The target is bacterial propionate 3-nitronate monooxygenase.

Target sequence: MWLAQHGADAIIAQGLEAGGHRGHFLKPDLSGQLTTLDLVQAITKVVSTPVIAAGGIVDAQTVKQAMNAGASAVQVGTAYLLCDEATTSVVHRQALQAPDVQHTQITNVFSGRAARGIVNRAISELGPWNDTAPVFPHASDAMTALRKVNEANGLGDFSPLWCGQNAKGCLCVSAQSKTLELAQGLL

Starting minibinder: MKPAYIPPDKDGKIYAFHLDSEDDSGVILIPSPKPKKFEVLKKDDDEYVLKDEDGNEYTFEII

The predicted pose of the binder on its target:
């Protein structure tokens, strides 16, 4: 599978299960969002542009599933967050290893934009969706202040704990080791 | 927030752009017959703009 050389590039198909910020998320209506595999299949049926699958890709098996669905490449976020080279904060690493890590929601409370993260006090008390959130980046400034105070006390209560719906692929290994594991699914 | 670059292994061609937990860029893994490195020129809500080693620019649209 090749990136286009002549103007047609690639489409990142970001499924419902993806962690972190959503693309053009103009409305808080989640009922129309597809899973990663369904979205890849839907896009590849109607365009020839290479598709990069994003969301729910955590190990070689899920990479293989995405490639079999028609993806040309994958984008992996969550599965790298516990890697040695990742800049993931202490409170974020703790949340990724906690028993309730798979309790995630899409929220606008940290940046004013839709993003999926592990449910904490910020999401449960202010969100998950808050129409009165200040305009981005002012929302980010307010959350930064709350985050700093709570993180100084070892608490992720107001931290943007970005995470996809599946964190099972998060391992405390090197980023190279994780990449080699994932790459098995590209073959 | 430091990006990580992961070189291709001996028998495969794998490109990693960077890893940053707060901007949620992640790592893009592309099967390729040749090693390629990409520089991220821009990342926003709906696209990446990347440059390869030959100076070619690519736009990846996020849907």
């Amino acid at each position: 599978m090749w990136l286009a050389q002549h103007g047609a590039d690639a489409i990142i198909a970001q499924g419902l299960e993806a962690g972190g910020h959503r693309g053009h998320f103009l409305k808080p209506d989640l009922s129309g969002q597809l899973t990663t595999l369904d979205l890849v299949q839907a896009i590849t049926k109607v365009v020839s542009t290479p598709v990069i699958a994003a969301g729910g890709i955590v190990d070689a098996q899920t990479v293989k599933q995405a490639m079999n669905a028609g993806a040309s490449a994958v984008q992996v976020g969550t599965a790298y967050l516990l890697c040695d080279e990742a800049t993931t904060s202490v409170v974020h690493r703790q949340a990724l290893q906690a028993p309730d890590v798979q309790h995630t929601q899409i929220t606008n409370v940290f940046s004013g934009r839709a993003a999926r993260g592990i449910v904490n006090r910020a999401i449960s008390e202010l969100g998950p969706w808050n129409d009165t959130a200040p305009v981005f980046p002012h929302a980010s400034d307010a959350m930064t202040a709350l985050r700093k105070v709570n993180e100084a006390n070892g608490l992720g209560d107001f931290s943007p704990l970005w995470c996809g719906q599946n964190a099972k692929g998060c391992l405390c290994v090197s980023a190279q080791s994780k990449t080699l594991e994932l790459a098995q699914g590209l073959l | 927030m430091k990006p990580a670059y992961i070189p291709p292994d001996k028998d495969g061609k794998i490109y990693a752009f960077h890893l940053d937990s707060e901007d949620d860029s992640g790592v893009i893994l592309i099967p390729s017959p040749k090693p390629k490195k990409f520089e991220v020129l821009k990342k926003d809500d709906d696209e990446y703009v990347l440059k390869d080693e030959d100076g070619n620019e690519y736009t990846f649209e996020i849907i």

All structures here are computed models of the binder with its target, so the binding outcomes are predictions, not measurements.

## Design 1: Strand 3 and a loop charge

With Ile28Met, Leu29Ile and Asp45Tyr, the binder ranks about level with the starting design, which remains our reference, the best so far. In binder strand 3, Met28 adds a contact with target Ile12, while Ile29 preserves the backbone hydrogen bond to target Val74. Tyr45 gives up the aspartate's salt bridge to target Arg113 but rests against that residue and His21. Gains and losses may cancel.

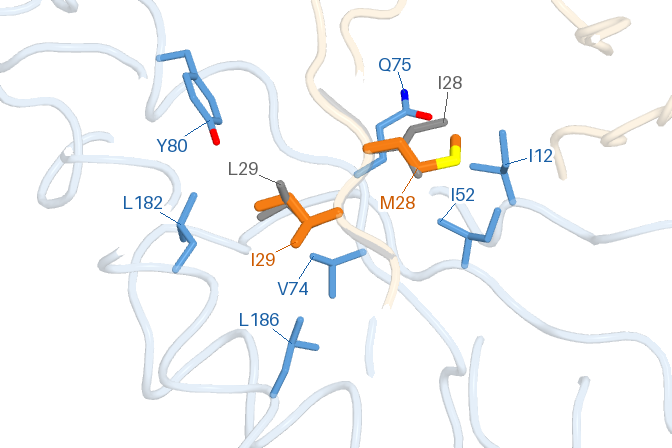
Leu29Ile and Ile28Met near target Ile12, Ile52 and Val74, with old side chains gray, new ones orange and target residues blue. The close-ups each come from a single predicted structure, whose polar contacts are dashed; a bond that most other predictions lack is treated as absent in the text.

## Design 2: Two loops and strand 6

Ser21Asp, Pro31Phe and Glu61Gly score below the reference. Binder position 21 lets go of target Thr88, and Phe31, despite its size, loses the proline's contact with target Leu186. Gly61 still pairs with the backbone of target Ala10 and Ile12, although glycine's flexibility could make strand 6 less stable.

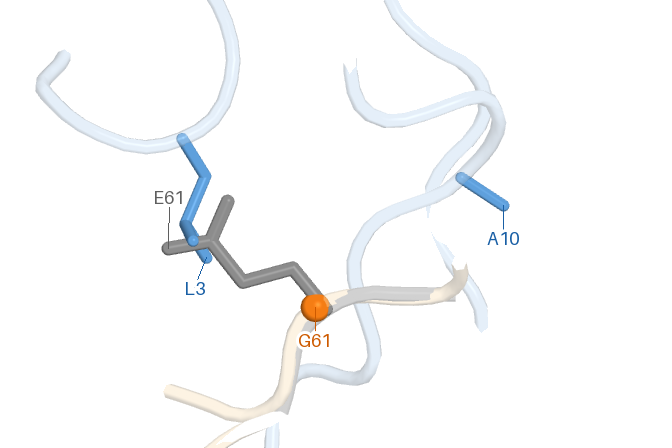
Glu61Gly beside target Leu3 and Ala10.

## Design 3: Positions 19, 45 and 48

The combination of Leu19Ile, Asp45Thr and Tyr48Asn ranks far worse. In the reference, Leu19 lies against target Tyr80 and Ala86, Asp45 pairs with target Arg113, and Tyr48 on strand 5 touches target Ile12 while hydrogen bonding to Gln75. The mutations remove a charge and an aromatic ring, but the variant cannot be placed reliably, so its contacts are unknown.

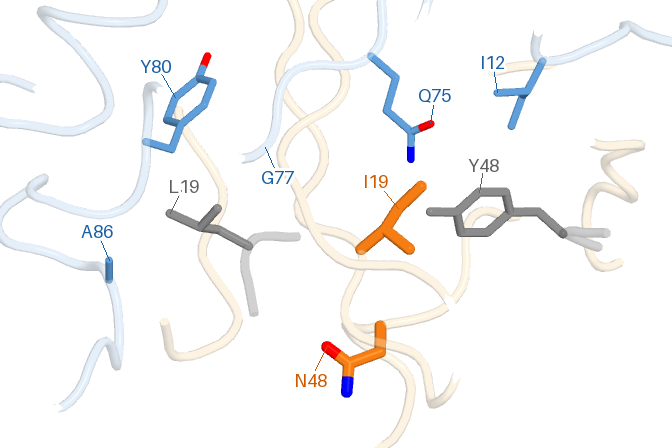
Leu19Ile and Tyr48Asn overlaid on the reference pose, near target Ile12, Gln75 and Tyr80.

## Design 4: Around strand 3

Ser25Pro and Leu29Ile leave predicted binding essentially unchanged. The loop serine's backbone hydrogen bond to target Gln75 gives way to a glancing proline contact with Gly77, suggesting that this bond is dispensable. Ile29, as hydrophobic as the leucine it replaces, still sits against target Val74 and Leu182.

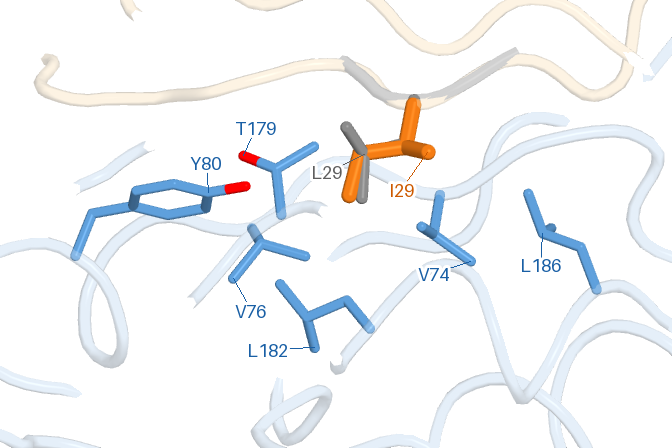
Leu29Ile among target Val74, Thr179 and Leu182.

## Design 5: The rings of strand 6

Tyr58Gln and Phe60Ile score about the same as the reference. Gln58 takes over the tyrosine's contact with target Asp9. Ile60 no longer reaches that aspartate but still covers target Ala10, Ile12 and Ile52, so this hydrophobic patch appears not to require an aromatic ring.

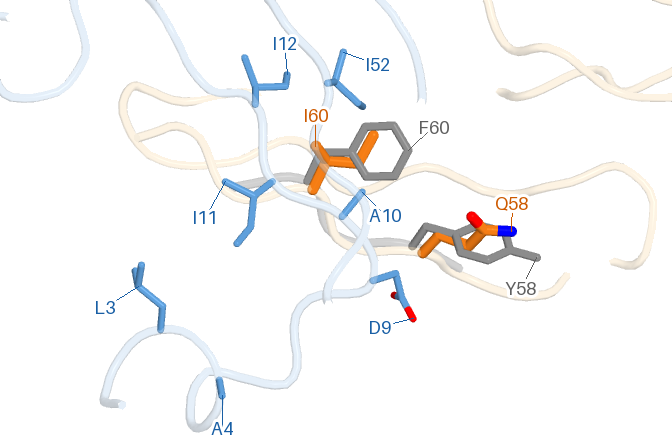
Phe60Ile and Tyr58Gln with target Asp9, Ala10, Ile12 and Ile52.

## Design 6: Positions 2, 38 and 58

Together, Lys2Tyr, Phe38Met and Tyr58His are predicted to weaken binding. Where Lys2 rests on target Thr87, Tyr2 only grazes the surface, and His58 likewise just brushes target Asp9. Binder position 38 has no lasting contact in either form. Looser packing may explain the drop, and binder Tyr48 also loses its hydrogen bond to target Gln75.

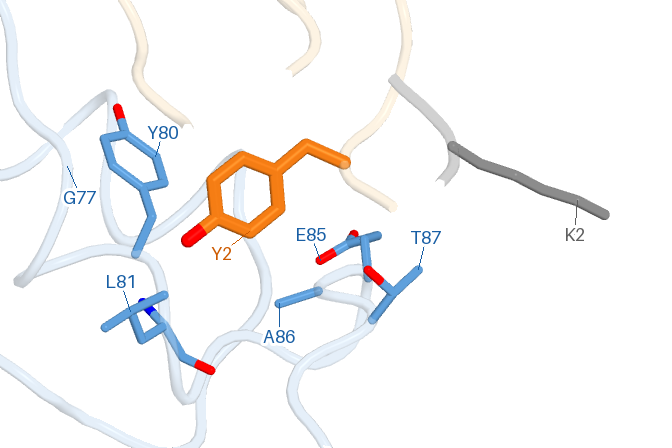
Lys2Tyr near target Gly77, Leu81 and Thr87, with the old binder overlaid on the new pose.

## Design 7: Positions 1, 19 and 27

Met1Asn, Leu19Trp and Val27Met make little difference to the ranking. Binder position 1 loses a faint contact with target Thr87, and the bulky Trp19 trades target Tyr80 and Ala86 for Gln75. Met27 keeps both the backbone bond to target Val76 and the contact with Tyr80, which may be why it is tolerated.

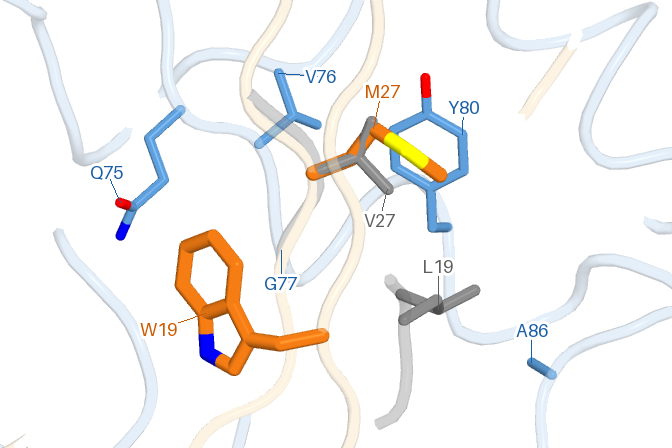
Val27Met and Leu19Trp beside target Gln75, Val76 and Tyr80.

## Design 8: Three hydrophobic replacements

A design carrying Lys2Leu, Ile30Phe and Tyr48Phe ranks worse. Leu2 moves from target Thr87 to Tyr80, Glu85 and Ala86, while the larger Phe30 still meets only target Ala73. Phe48 stays on target Ile12 but lacks the hydroxyl that bonds to Gln75, a possible cost that cannot be separated from the other changes.

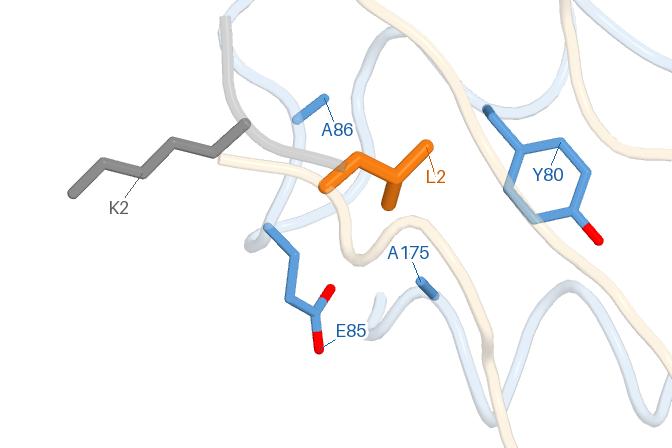
Lys2Leu near target Tyr80, Glu85 and Ala86, with the old binder superimposed on the new pose.

## Design 9: Facing a target helix

Ile14Phe and Leu29Ile are predicted to strengthen binding. In its binder loop, Ile14 touches target Thr179 and Ala183, whereas Phe14 spans Leu180, Ala183 and Leu186 on the same helix. Ile29 keeps its strand pairing and adds target Thr179. The gain comes even though binder Tyr48 loses its hydrogen bond to target Gln75.

A broad ring plausibly suits this hydrophobic helix face. Leu29Ile also appears in two neutral designs, which hints that Phe14 matters more, though neither is tested alone. Both mutations carry forward into the new reference.

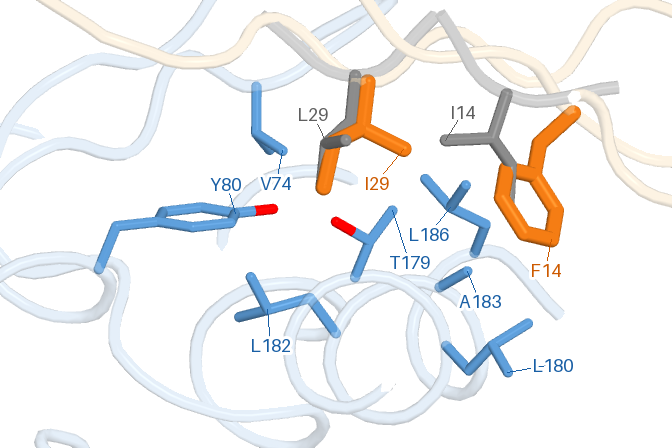
Leu29Ile and Ile14Phe with target Val74, Thr179, Leu180, Ala183 and Leu186.

## Design 10: Two loops and the C-terminus

Adding Pro8Val, Gly26Pro and Ile63Val scores above the reference. Val8 reaches target Leu180, where the proline has no lasting contact. Pro26 settles against target Gln75, which the glycine only skims, and may stiffen the approach to strand 3. Val63 retains the contacts with target Ile11 and Ile43.

The binder also shifts: its first two residues lose contacts, while Ile6 and the Pro7 backbone engage target Gln176. Fuller coverage of the helix may contribute. All three mutations join the reference.

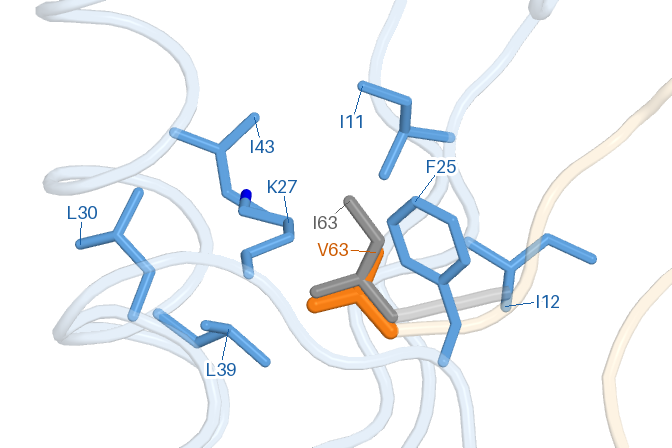
Ile63Val near target Ile11, Leu39 and Ile43.

## Design 11: Position 31 and strand 6

Pro31Met, Phe60Leu and Glu61Lys rank far worse than this reference. Pro31 nestles against target Ser72, Ala73 and Leu186, but the flexible Met31 only brushes the last two. Leu60 and Lys61 keep their predecessors' contacts. The binder shifts, however, and its Val27 and Ile29 lose their backbone bonds to target Val76 and Val74. That unpairing of strand 3 is a likely source of the large drop.

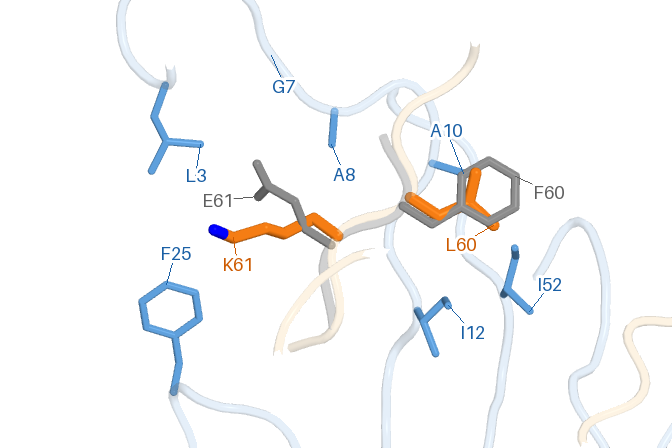
Glu61Lys and Phe60Leu near target Ala10, Ile12 and Ile52.

## Design 12: Position 53 and strand 6

Glu53Ser, again with Phe60Leu and Glu61Lys, scores below the reference. Loop position 53 has no steady partner before or after. Lys61 keeps its backbone pairing, but the smaller Leu60 no longer reaches target Ile52, and binder Pro7 loses its bond to target Gln176. The drop is milder than in design 11, suggesting that Pro31Met adds a cost there.

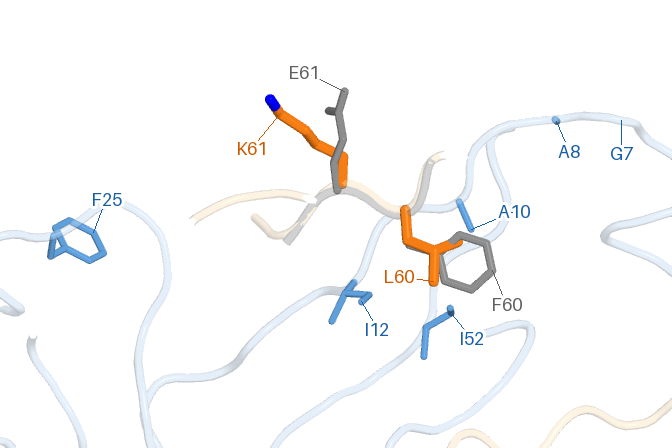
Glu61Lys and Phe60Leu with target Ala10, Ile12, Phe25 and Ile52.

## Design 13: Strands 3 and 6

Val27Tyr, Ile28Asn and Glu61Val are predicted to weaken binding greatly. Tyr27 meets target Gln75 but loses the backbone bond to Val76 and the contact with Tyr80. Polar Asn28 leaves target Gln75 and only grazes Val76 and Tyr80. Val61 gains contacts with target Ala8 and Phe25, apparently too little to offset a disturbed strand 3 and the loss of contacts at target Gln176.

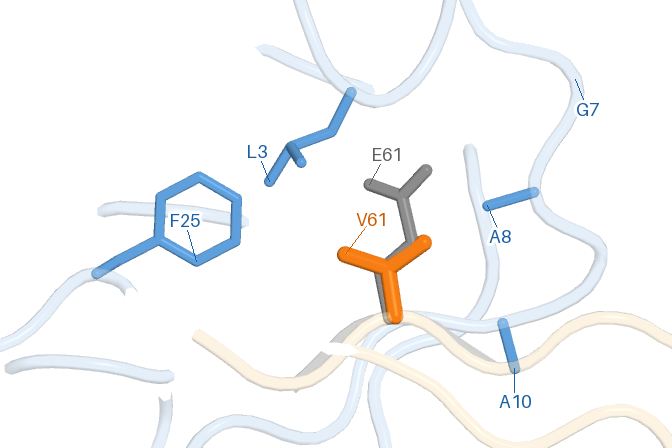
Glu61Val beside target Ala8, Ala10 and Phe25.

## Design 14: Positions 8, 31 and 61

With Val8Tyr, Pro31His and Glu61Val, the design scores far below the reference. Tyr8 loses the valine's contact with target Leu180. His31 hydrogen bonds to the backbone of target Leu186 but leaves Ser72 and Ala73, and Val61 again picks up target Ala8 and Phe25. The two loop sites may simply fit compact side chains better.

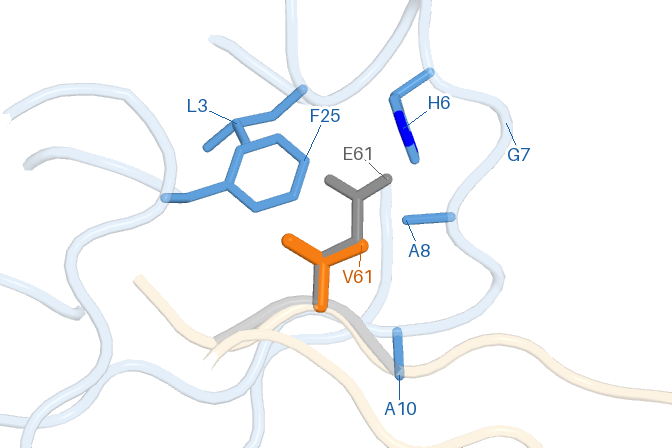
Glu61Val among target Leu3, Ala8 and Phe25.

## Design 15: A proline and a charge reversal

Ser25Pro paired with Glu61Lys ranks worse. Binder position 25 holds no steady contact either way, while Lys61 adds target Leu3 and Ala8 to its backbone pairing. Elsewhere, binder Pro7 and Tyr48 lose their hydrogen bonds. Since Ser25Pro is tolerated in design 4, suspicion falls on the charge reversal, though the local contacts do not explain a penalty.

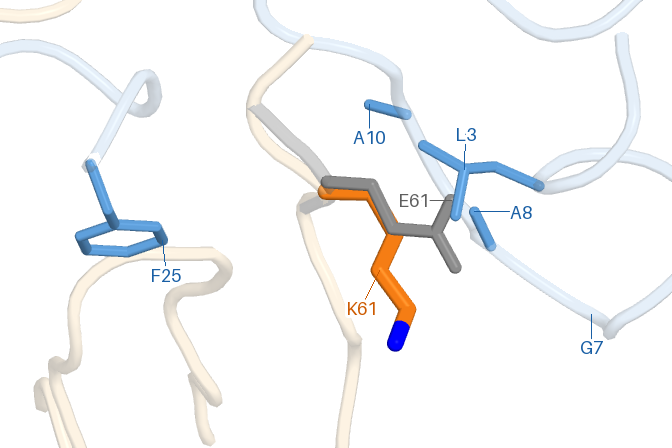
Glu61Lys beside target Leu3, Ala8 and Ala10.

## Design 16: Two acidic positions

Asp24Glu and Glu61Lys are expected to weaken binding. Asp24 touches target Leu81 and hydrogen bonds to Thr87; the longer Glu24 instead bonds to target His21 and touches Gly20 and Trp162. Lys61 again reaches target Leu3 and Ala8. These new contacts may not repay the ones lost, which include binder Ile6 with target Gln176 and binder Ile62 with target Gln14.

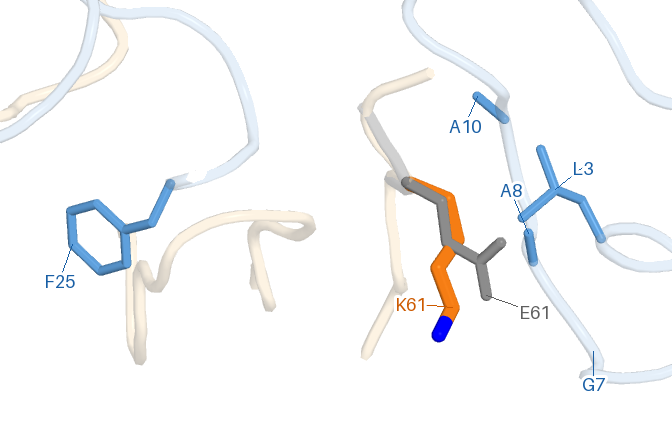
Glu61Lys with target Leu3, Ala8 and Phe25.

## Design 17: Positions 24, 26 and 57

Asp24Asn, Pro26Gly and Glu57Asn score below the reference. Asn24 swaps target Leu81 and Thr87 for Gly77 and the Thr78 backbone. Restoring glycine at binder position 26 removes the packing against target Gln75 and probably loosens the loop. Asn57, like the glutamate, hardly reaches target Asp9.

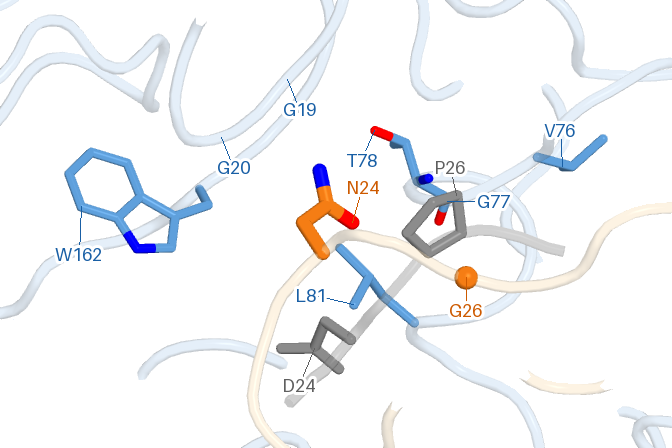
Asp24Asn and Pro26Gly near target Val76, Gly77, Thr78 and Leu81, with the old binder overlaid on the new pose.

## Design 18: Two phenylalanines

Phe14Val and Phe60Leu rank far worse. Val14 keeps target Leu186 but loses Ala183, and Leu60 keeps target Ala10 and Ile12 but loses Ile52. Both replacements are hydrophobic, so the likely problem is reduced reach across two nonpolar patches at once.

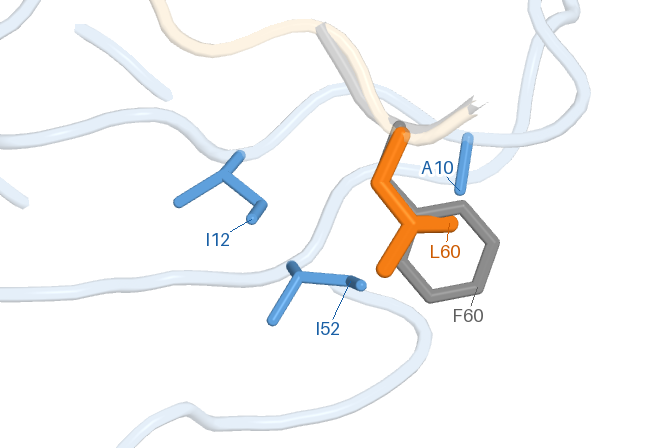
Phe60Leu with target Ala10, Ile12 and Ile52.

## What this target wants

The best overall is design 10, which carries Pro8Val, Ile14Phe, Gly26Pro, Leu29Ile and Ile63Val. It ranks far better than the start, and its interface is predicted with confidence.

Final sequence: MKPAYIPVDKDGKFYAFHLDSEDDSPVIIIPSPKPKKFEVLKKDDDEYVLKDEDGNEYTFEIV

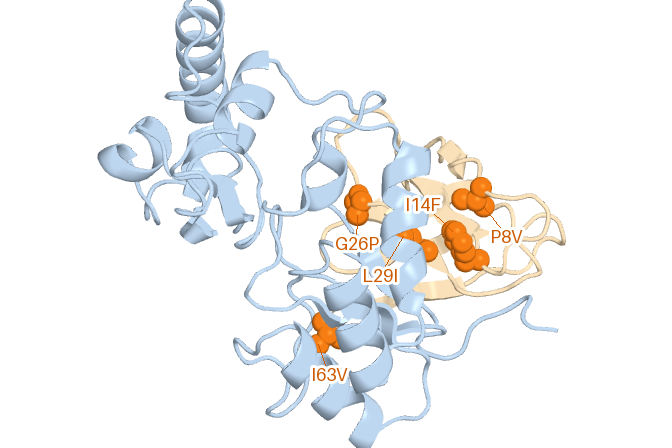
The whole final complex, with the target pale blue, the binder pale orange and side chains that differ from the start as orange spheres.

The predictions favor a binder anchored by two paired strands. Binder residues 27 and 29 bond to the backbone of target Val76 and Val74, and binder residues 59, 61 and 63 pair along target Asp9 to Gln14. Hydrophobic side chains accompany these bonds: valine, isoleucine, leucine or methionine across binder positions 27 to 29, phenylalanine or isoleucine at 60, and valine or isoleucine at 63.

They also favor nonpolar cover for the target helix from Ala175 to Leu186, supplied by binder Ile6, Val8, a large ring at 14 and a compact Pro31. Binder Pro26 leads into strand 3, and the best design keeps three polar side-chain links: Asp24 to target Thr87, Asp45 to target Arg113 and Tyr48 to target Gln75. The last two can be lost without a drop in rank.

The changes to avoid are those that unpair strand 3, shrink Phe14, put leucine at binder position 60, or replace Pro31 or Glu61. Every design lacking Glu61 ranks worse, even with its backbone bonds intact. Because the mutations always come in groups, these preferences are inferences from recurring patterns.